Target, bacterial restriction endonuclease subunit S: MDALTTPLPKDWQKVRLGDIAEIKRGVRITKNELDVFGKYPVVSGGVGFLGYTNNFNRYENTITIAQYGTAGYVNFQKNKFWANDVCFCVYPNKDVIKNIFLYYFLKVN

Starting minibinder: MLDIANIEVFVARSDDGRTAFFASPDSPRSRSRSRAEVEEILRELREAAAEYGGKLFVLPDGSVAFSYER

Modelled complex:
């Protein structure tokens, strides 16, 4: 662990996140679709859930970035959820990077 | 507004292709975070790397990189 003992690569390639992952915007949910007893959380622009609903549009183990304000809030959804229209889901190319590592990388930055 | 698709990432591989490396072009400090916030994020990332079989590196410019075997 050990930058001094691990050979660092010399040939870094700069890419865009969209080149190594699919970015999928959520779908707007109306107040009539919210249900306090709903099974699935609604992920929107805030740190917590906006509410609950009876349908999902995204699967578990998904990176979410809330687009509220000038800095995105990065989260990892362990369960099925509804992504609202200010929530973006990031699906890394599994041949490039595992989703849990990309989540932590984005969270740091 | 943050343009998520255009977030920059540095990527590289070891000579044998078995190890992938990822780094940010910016250090965590350049993102207007306090020292305490940066240290907590690095601790969490170190724990995640250990749990999932990766390694964390802090580069000379203060930016963070990590690697894992594919």
């Amino acid at each position: 662990m050990d930058a001094l003992t691990t050979p660092l690569p010399k040939d870094w390639q700069k890419v865009r996140l969209g080149d190594i992952a699919e970015i999928k915007r959520g779908v707007r949910i109306t107040k009539n679709e919210l249900d306090v007893f709903g099974k699935y959380p609604v992920v929107s622009g805030g740190v917590g859930f906006l509410g609950y609903t009876n349908n999902f549009n995204r699967y578990e183990n998904t990176i979410t970035i809330a687009q509220y304000g000038t800095a995105g809030y990065v989260n990892f959804q362990k369960n099925k959820f509804w992504a609202n229209d200010v929530c973006f889901c990031v699906y890394p190319n599994k041949d490039v990077i595992k989703n849990i590592f990309l989540y932590y990388f984005l969270k740091v930055n | 507004m943050l343009d998520i698709a255009n977030i920059e990432v540095f990527v590289a591989r070891s000579d044998d292709g078995r190890t992938a490396f990822f780094a940010s072009p910016d250090s965590p400090r350049s993102r207007s975070r306090s020292r305490a916030e940066v240290e907590e994020i690095l601790r969490e990332l170190r724990e995640a790397a250990a749990e999932y079989g990766g390694k964390l590196f802090v580069l000379p410019d203060g930016s963070v990189a990590f690697s894992y075997e594919r």

The structures and binding effects described here are plausible, but all are computed rather than measured.

## Trial 1

Problem: Is the I4P/S24R variant a poorer binder than its parent, the starting design?

Solution: No, it is predicted to bind better, and becomes the parent. Binder P4 keeps isoleucine's nonpolar contacts with target I23, I65 and F88. R24, like serine, touches target F105, but also lies along N109 and hydrogen-bonds to its backbone. That longer reach may help, though neither mutation is tested alone.

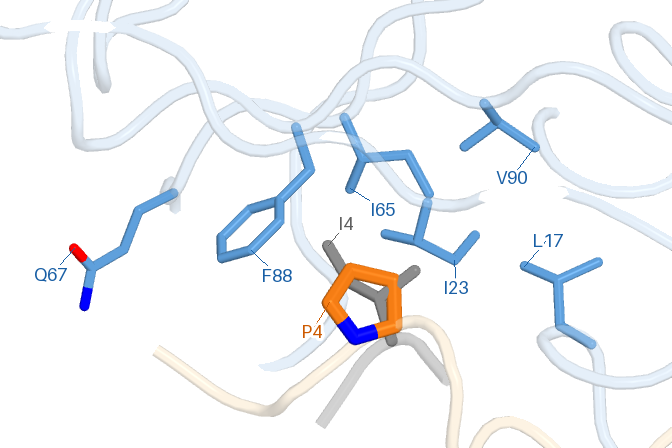
I4P near target I23, I65 and F88, with the old side chain gray, the new one orange and target residues blue. In every panel, a dashed line is a polar contact in that particular model; the discussion ignores those that don't recur across predictions.

## Trial 2

Problem: Which word fits binding after M1A, V9E and V11I: stronger or weaker?

Solution: Weaker by far, in the prediction, so the parent stays. The variant cannot be placed reliably on the target. In the parent, V9 and V11 pair their backbones with target V15 and Q13, and V9 rests against target F105. Putting charged glutamate in that nonpolar setting is a plausible cause.

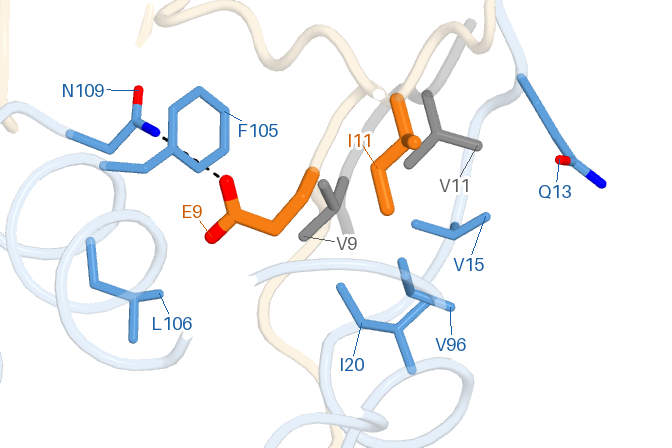
V9E and V11I beside target Q13, V15 and F105.

## Trial 3

Problem: Is the G53N/F57I variant a stronger or weaker binder than the parent?

Solution: Neither; it is modelled about on par, and is not kept. Binder position 53 has no lasting target contact either way. I57 touches target L8 as phenylalanine does, suggesting that this contact needs no aromatic ring.

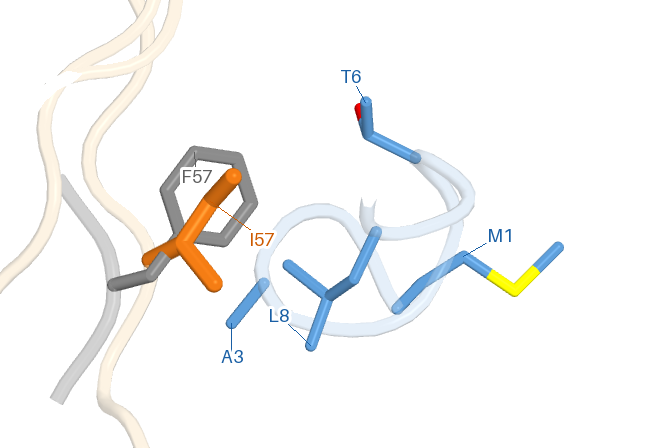
F57I with target A3, T6 and L8.

## Trial 4

Problem: What is the expected effect of T19P and A49L on binding?

Solution: They are expected to enhance it, and both carry forward. On the binder's second helix, L49 reaches target F101, which alanine does not, while loop position 19 still makes no steady contact. Binder E44 also gains a hydrogen bond to target Y104. Better coverage of these aromatic residues may explain the gain, though proline could contribute by stiffening its loop.

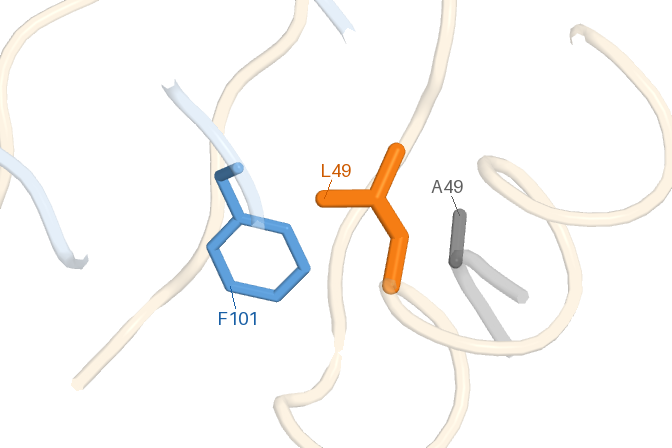
A49L beside target F101.

## Trial 5

Problem: Do F10R and S30F help or hurt?

Solution: They hurt predicted binding, and are dropped. On the binder's first strand, F10 touches target W12 and K14, whereas R10 keeps only K14, bringing two positive side chains together. That may outweigh the new contact between binder F30 and target V108.

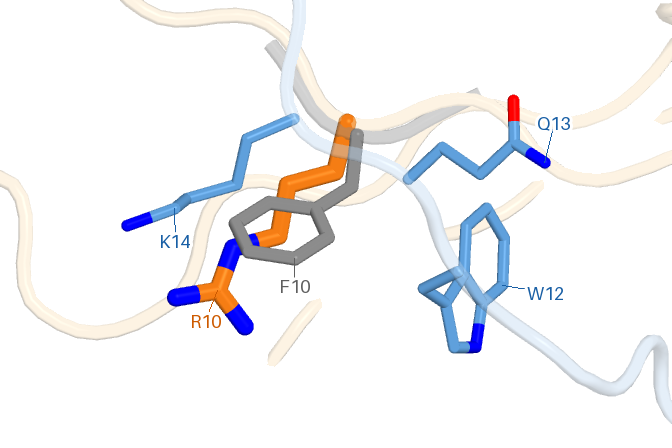
F10R with target W12, Q13 and K14.

## Trial 6

Problem: Is the F22R/P28G variant a poorer binder than the parent?

Solution: Yes, it is computed to be poorer, so the parent stands. F22, on the binder's second strand, covers target V96 and I97; arginine leaves this nonpolar pair for W12. Binder P28 only grazes target N109, so the lost hydrophobic cover seems the likelier cause, although glycine could also loosen the first helix.

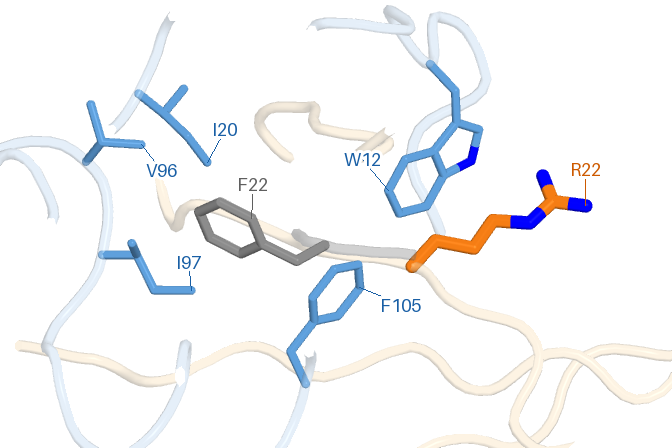
F22R among target W12, V96 and I97.

## Trial 7

Problem: Pick the word for binding with F10R, S30F and E44D: stronger or weaker?

Solution: Weaker, as modelled, and none is retained. Binder R10 sits near the like charge of target K14. The shorter D44 still touches target Y104 but lacks glutamate's hydrogen bond. Contacts from binder F30 to target V108 and N109 apparently do not compensate.

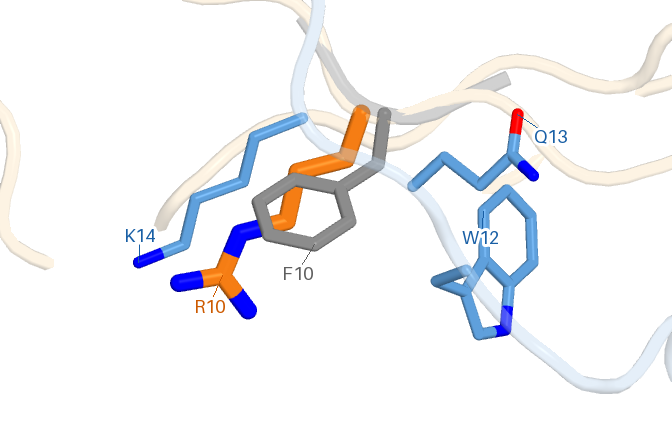
F10R near target W12 and K14.

## Trial 8

Problem: Does the R24A/R29K/F57Y variant bind more strongly or more weakly than the parent?

Solution: More weakly, by prediction, leaving the parent unchanged. Binder A24 loses target F105 and the hydrogen bond to N109. K29 gives up only a glancing contact, and Y57 still meets target L8. This points to position 24 needing more bulk than alanine offers, without isolating it.

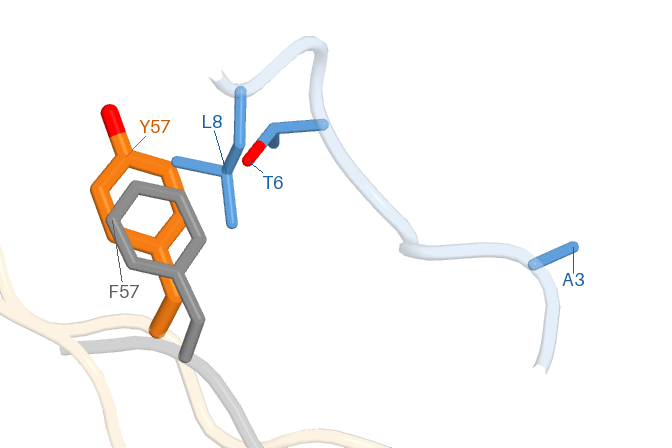
F57Y with target A3, T6 and L8.

## Trial 9

Problem: In short, how should M1K, P60A and V64T affect binding?

Solution: They are expected to diminish it, and are set aside. Binder K1 only brushes target Q67, where methionine sits snugly, and position 60 stays off the interface. On the fourth strand, T64 loses valine's contacts with target V108 and N109, perhaps because a hydroxyl suits V108 poorly. Binder F21 also parts from target L8, P9 and W12.

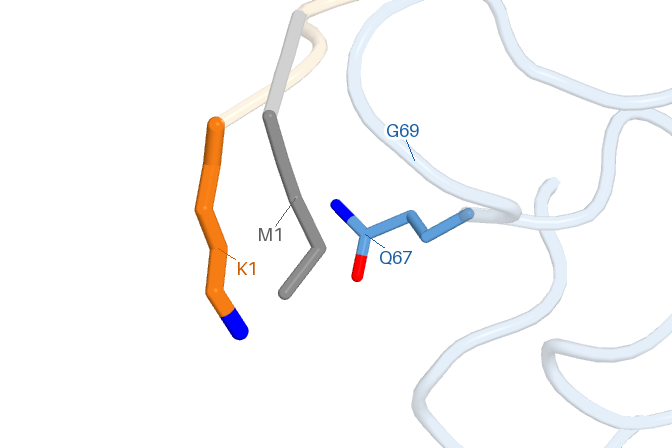
M1K near target Q67 and G69.

## Trial 10

Problem: Does combining A20V, E44R and F66L help or hurt?

Solution: It hurts modelled binding, so the parent remains. Binder F66 spans target I97, F101 and F105, while the smaller leucine reaches only F105. R44 stays against target Y104 without the hydrogen bond, and position 20 makes no stable contact. Thinner coverage of the hydrophobic patch is a reasonable explanation.

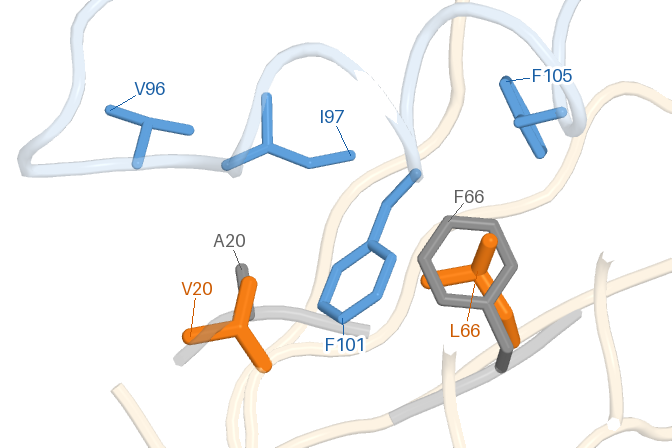
F66L and A20V with target I97, F101 and F105.

## Trial 11

Problem: Do F22R and Y52E make a poorer binder than the parent?

Solution: Yes, a poorer one is predicted, and both are discarded. Binder R22 again abandons target V96 and I97 for W12, while F21 loses target L8, P9 and W12. Binder E52 forms a salt bridge with target K98 and still touches F101, but this seems too little to repay the lost nonpolar packing.

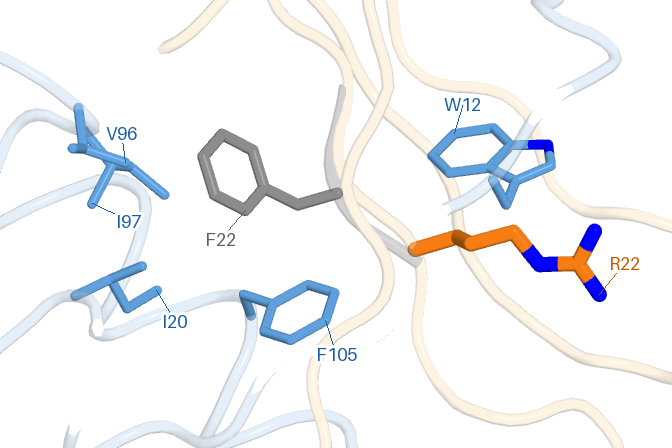
F22R with target W12, V96 and I97.

## Trial 12

Problem: Stronger or weaker: which describes binding with V11A, R29T and L45Q?

Solution: Much weaker, as computed, and the parent is kept. No dependable bound structure emerges, so contacts cannot settle why. In the parent, V11 pairs with the backbone of target Q13, L45 leans on target Y104, and R29 is marginal. Alanine may destabilize the pairing strand, and glutamine may be too polar for the helix contact.

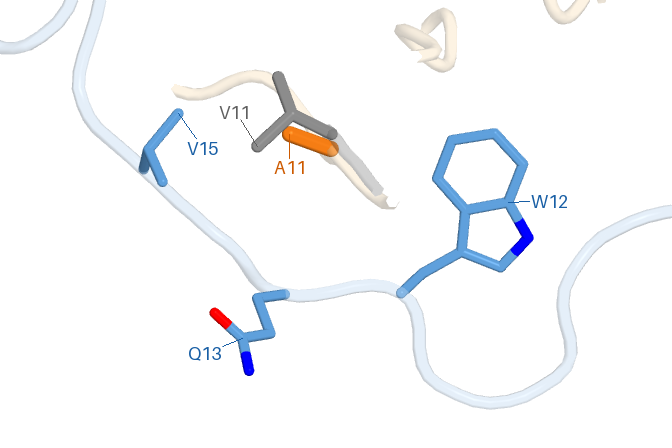
V11A beside target W12, Q13 and V15.

## Trial 13

Problem: Is the E44D/F57V variant a stronger or weaker binder than the parent?

Solution: Weaker in the prediction, so it goes no further. Binder D44 again lacks the hydrogen bond to target Y104, and V57 touches target L4 instead of L8. Since isoleucine keeps L8 in trial 3, valine may be too short, though either mutation could be responsible.

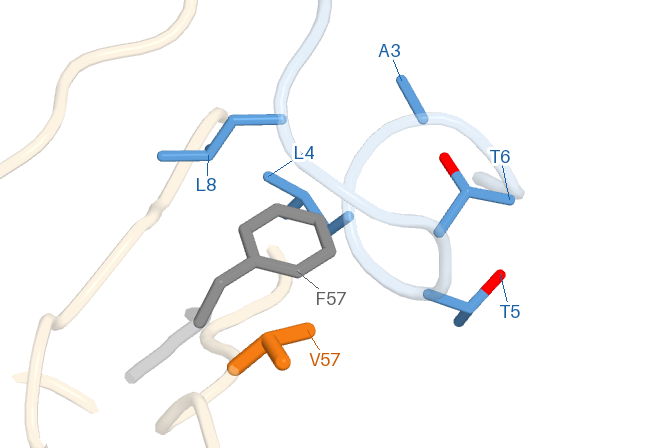
F57V near target L4, T6 and L8.

## Trial 14

Problem: What effect on binding is expected from F21Y, R33T and I41Q?

Solution: They are expected to diminish it greatly, and are not adopted. Binder Y21 keeps target P9 and W12 but loses L8, and T33 loses arginine's hydrogen bond to the backbone of target K107. Binder Q41 still meets target K107 and V108, but with a polar amide. That polarity may be costly; the modest contact changes alone hardly explain so large a drop.

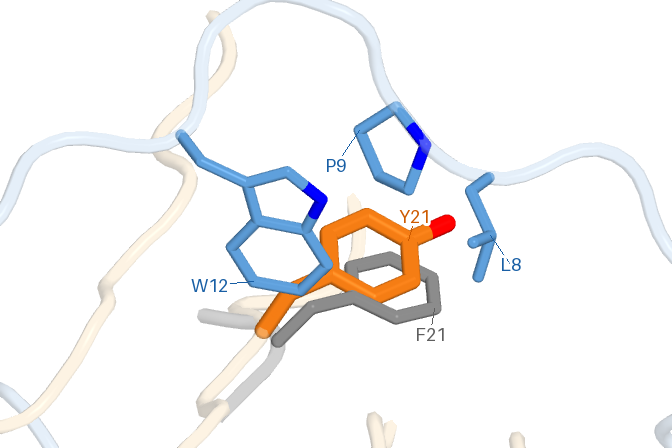
F21Y with target L8, P9 and W12.

## Trial 15

Problem: Do V11L, R24L and K55E help or hurt?

Solution: They help predicted binding, and this variant becomes the parent. Binder L11 keeps its backbone bond to target Q13 and adds packing against it. L24 holds target F105 and trades N109 for nonpolar V108, while E55 merely skims target A3. Binder V9 also gains target V15, L17 and I20. A closer hydrophobic fit probably contributes, but no single mutation can take the credit.

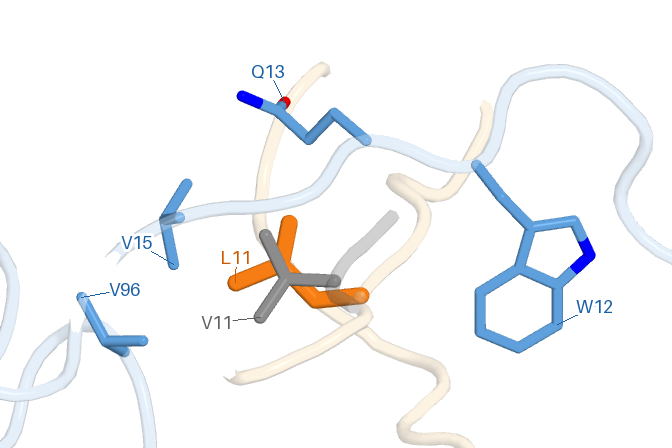
V11L among target Q13, V15 and V96.

## Trial 16

Problem: Is the I7V/L45A variant a poorer binder than the parent?

Solution: Yes, it is modelled as far poorer, and the parent stays. Binder V7 keeps its backbone bond and packing with target L17 but no longer reaches L106. A45 retains target Y104 and loses F101. Both mutations shorten nonpolar side chains, probably leaving gaps in the interface.

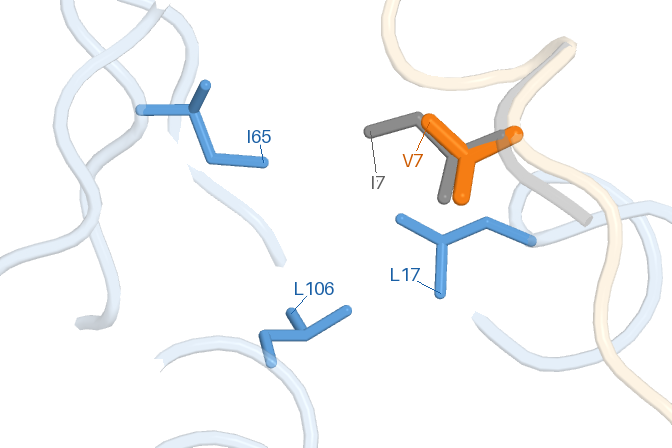
I7V beside target L17, I65 and L106.

## Trial 17

Problem: Choose the word for binding after F10R, L45A and L56A: stronger or weaker?

Solution: Weaker, by a large predicted margin, so none carries forward. Binder A45 again loses target F101, and R10 shifts from target K14 to W12. Position 56 has no steady target contact, though shrinking it could disturb the binder's fold. L45A, shared with the previous trial, is a likely contributor.

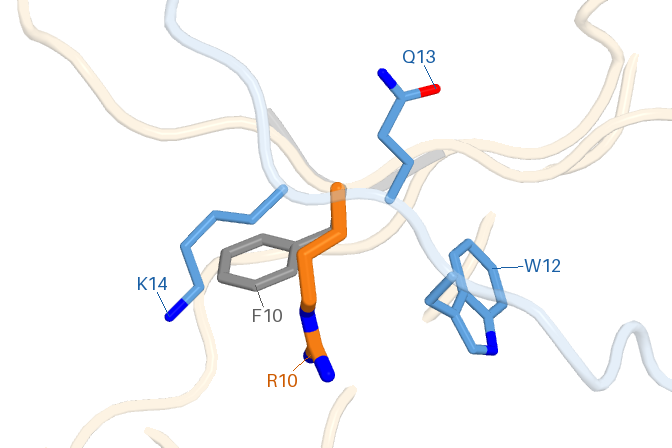
F10R alongside target W12, Q13 and K14.

## Trial 18

Problem: Is the I7M/L45F/R70M variant a stronger or weaker binder than the parent?

Solution: It is predicted to be much weaker, and is dropped. Binder M7 preserves the contacts with target L17 and L106, F45 adds target F105 to F101 and Y104, and M70 loses the hydrogen bond to the backbone of target V96. Meanwhile, binder V9 slips from target L17 and I20. The bulkier ring may distort the fit, but the contacts leave the cause uncertain.

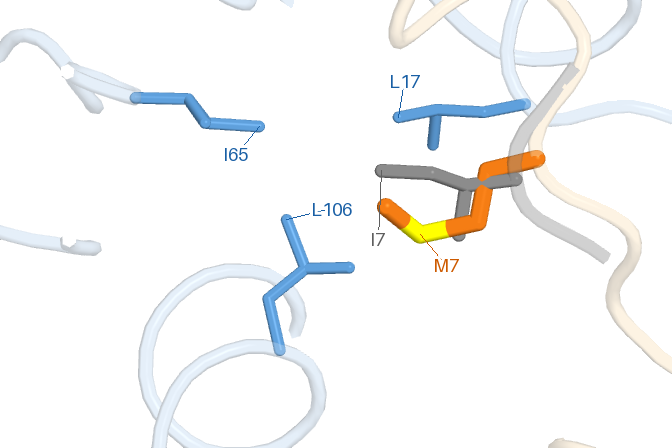
I7M near target L17, I65 and L106.

## The resulting design

The best design comes from trial 15 and is predicted to bind far better than the start. It carries I4P, V11L, T19P, S24L (by way of arginine), A49L and K55E.

Final sequence: MLDPANIEVFLARSDDGRPAFFALPDSPRSRSRSRAEVEEILRELREALAEYGGELFVLPDGSVAFSYER

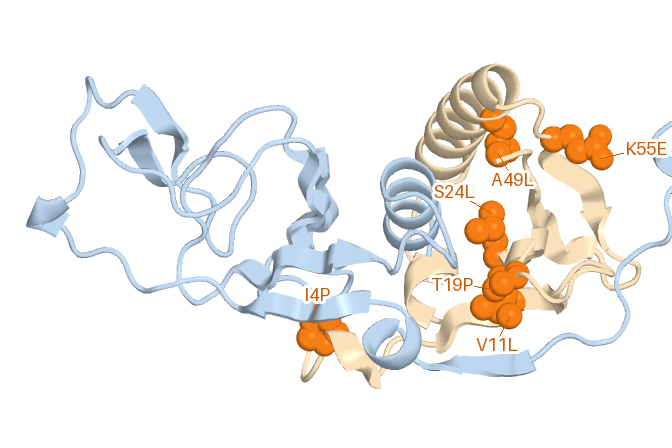
The final complex, with the target pale blue, the binder pale orange and side chains that differ from the start as orange spheres.

## What does this target want from a binder?

The predictions favor backbone pairing surrounded by well-fitted nonpolar side chains, though mutations made in groups leave each position's preference an inference. Binder A5, I7, V9 and L11 hydrogen-bond to the target backbone between Q13 and G18. I7 and V9 also supply hydrophobic packing, with phenylalanine favored over arginine at position 10.

Target F101, Y104, F105 and V108 form the other main surface. The favored design covers it with leucines at 24, 45 and 49, isoleucine at 41 and aromatic rings at 52, 66 and 68. Binder F22 covers target V96 and I97, F21 meets target P9 and W12, and arginines at 33 and 70 bond to the target backbone.

The predictions argue against charge at binder positions 9 and 22, polar replacements at 41, 45 and 64, and smaller side chains at 24 and 66. Position 45 appears especially particular: every variant replacing its leucine, whether with a smaller, larger or more polar residue, is predicted to bind far worse.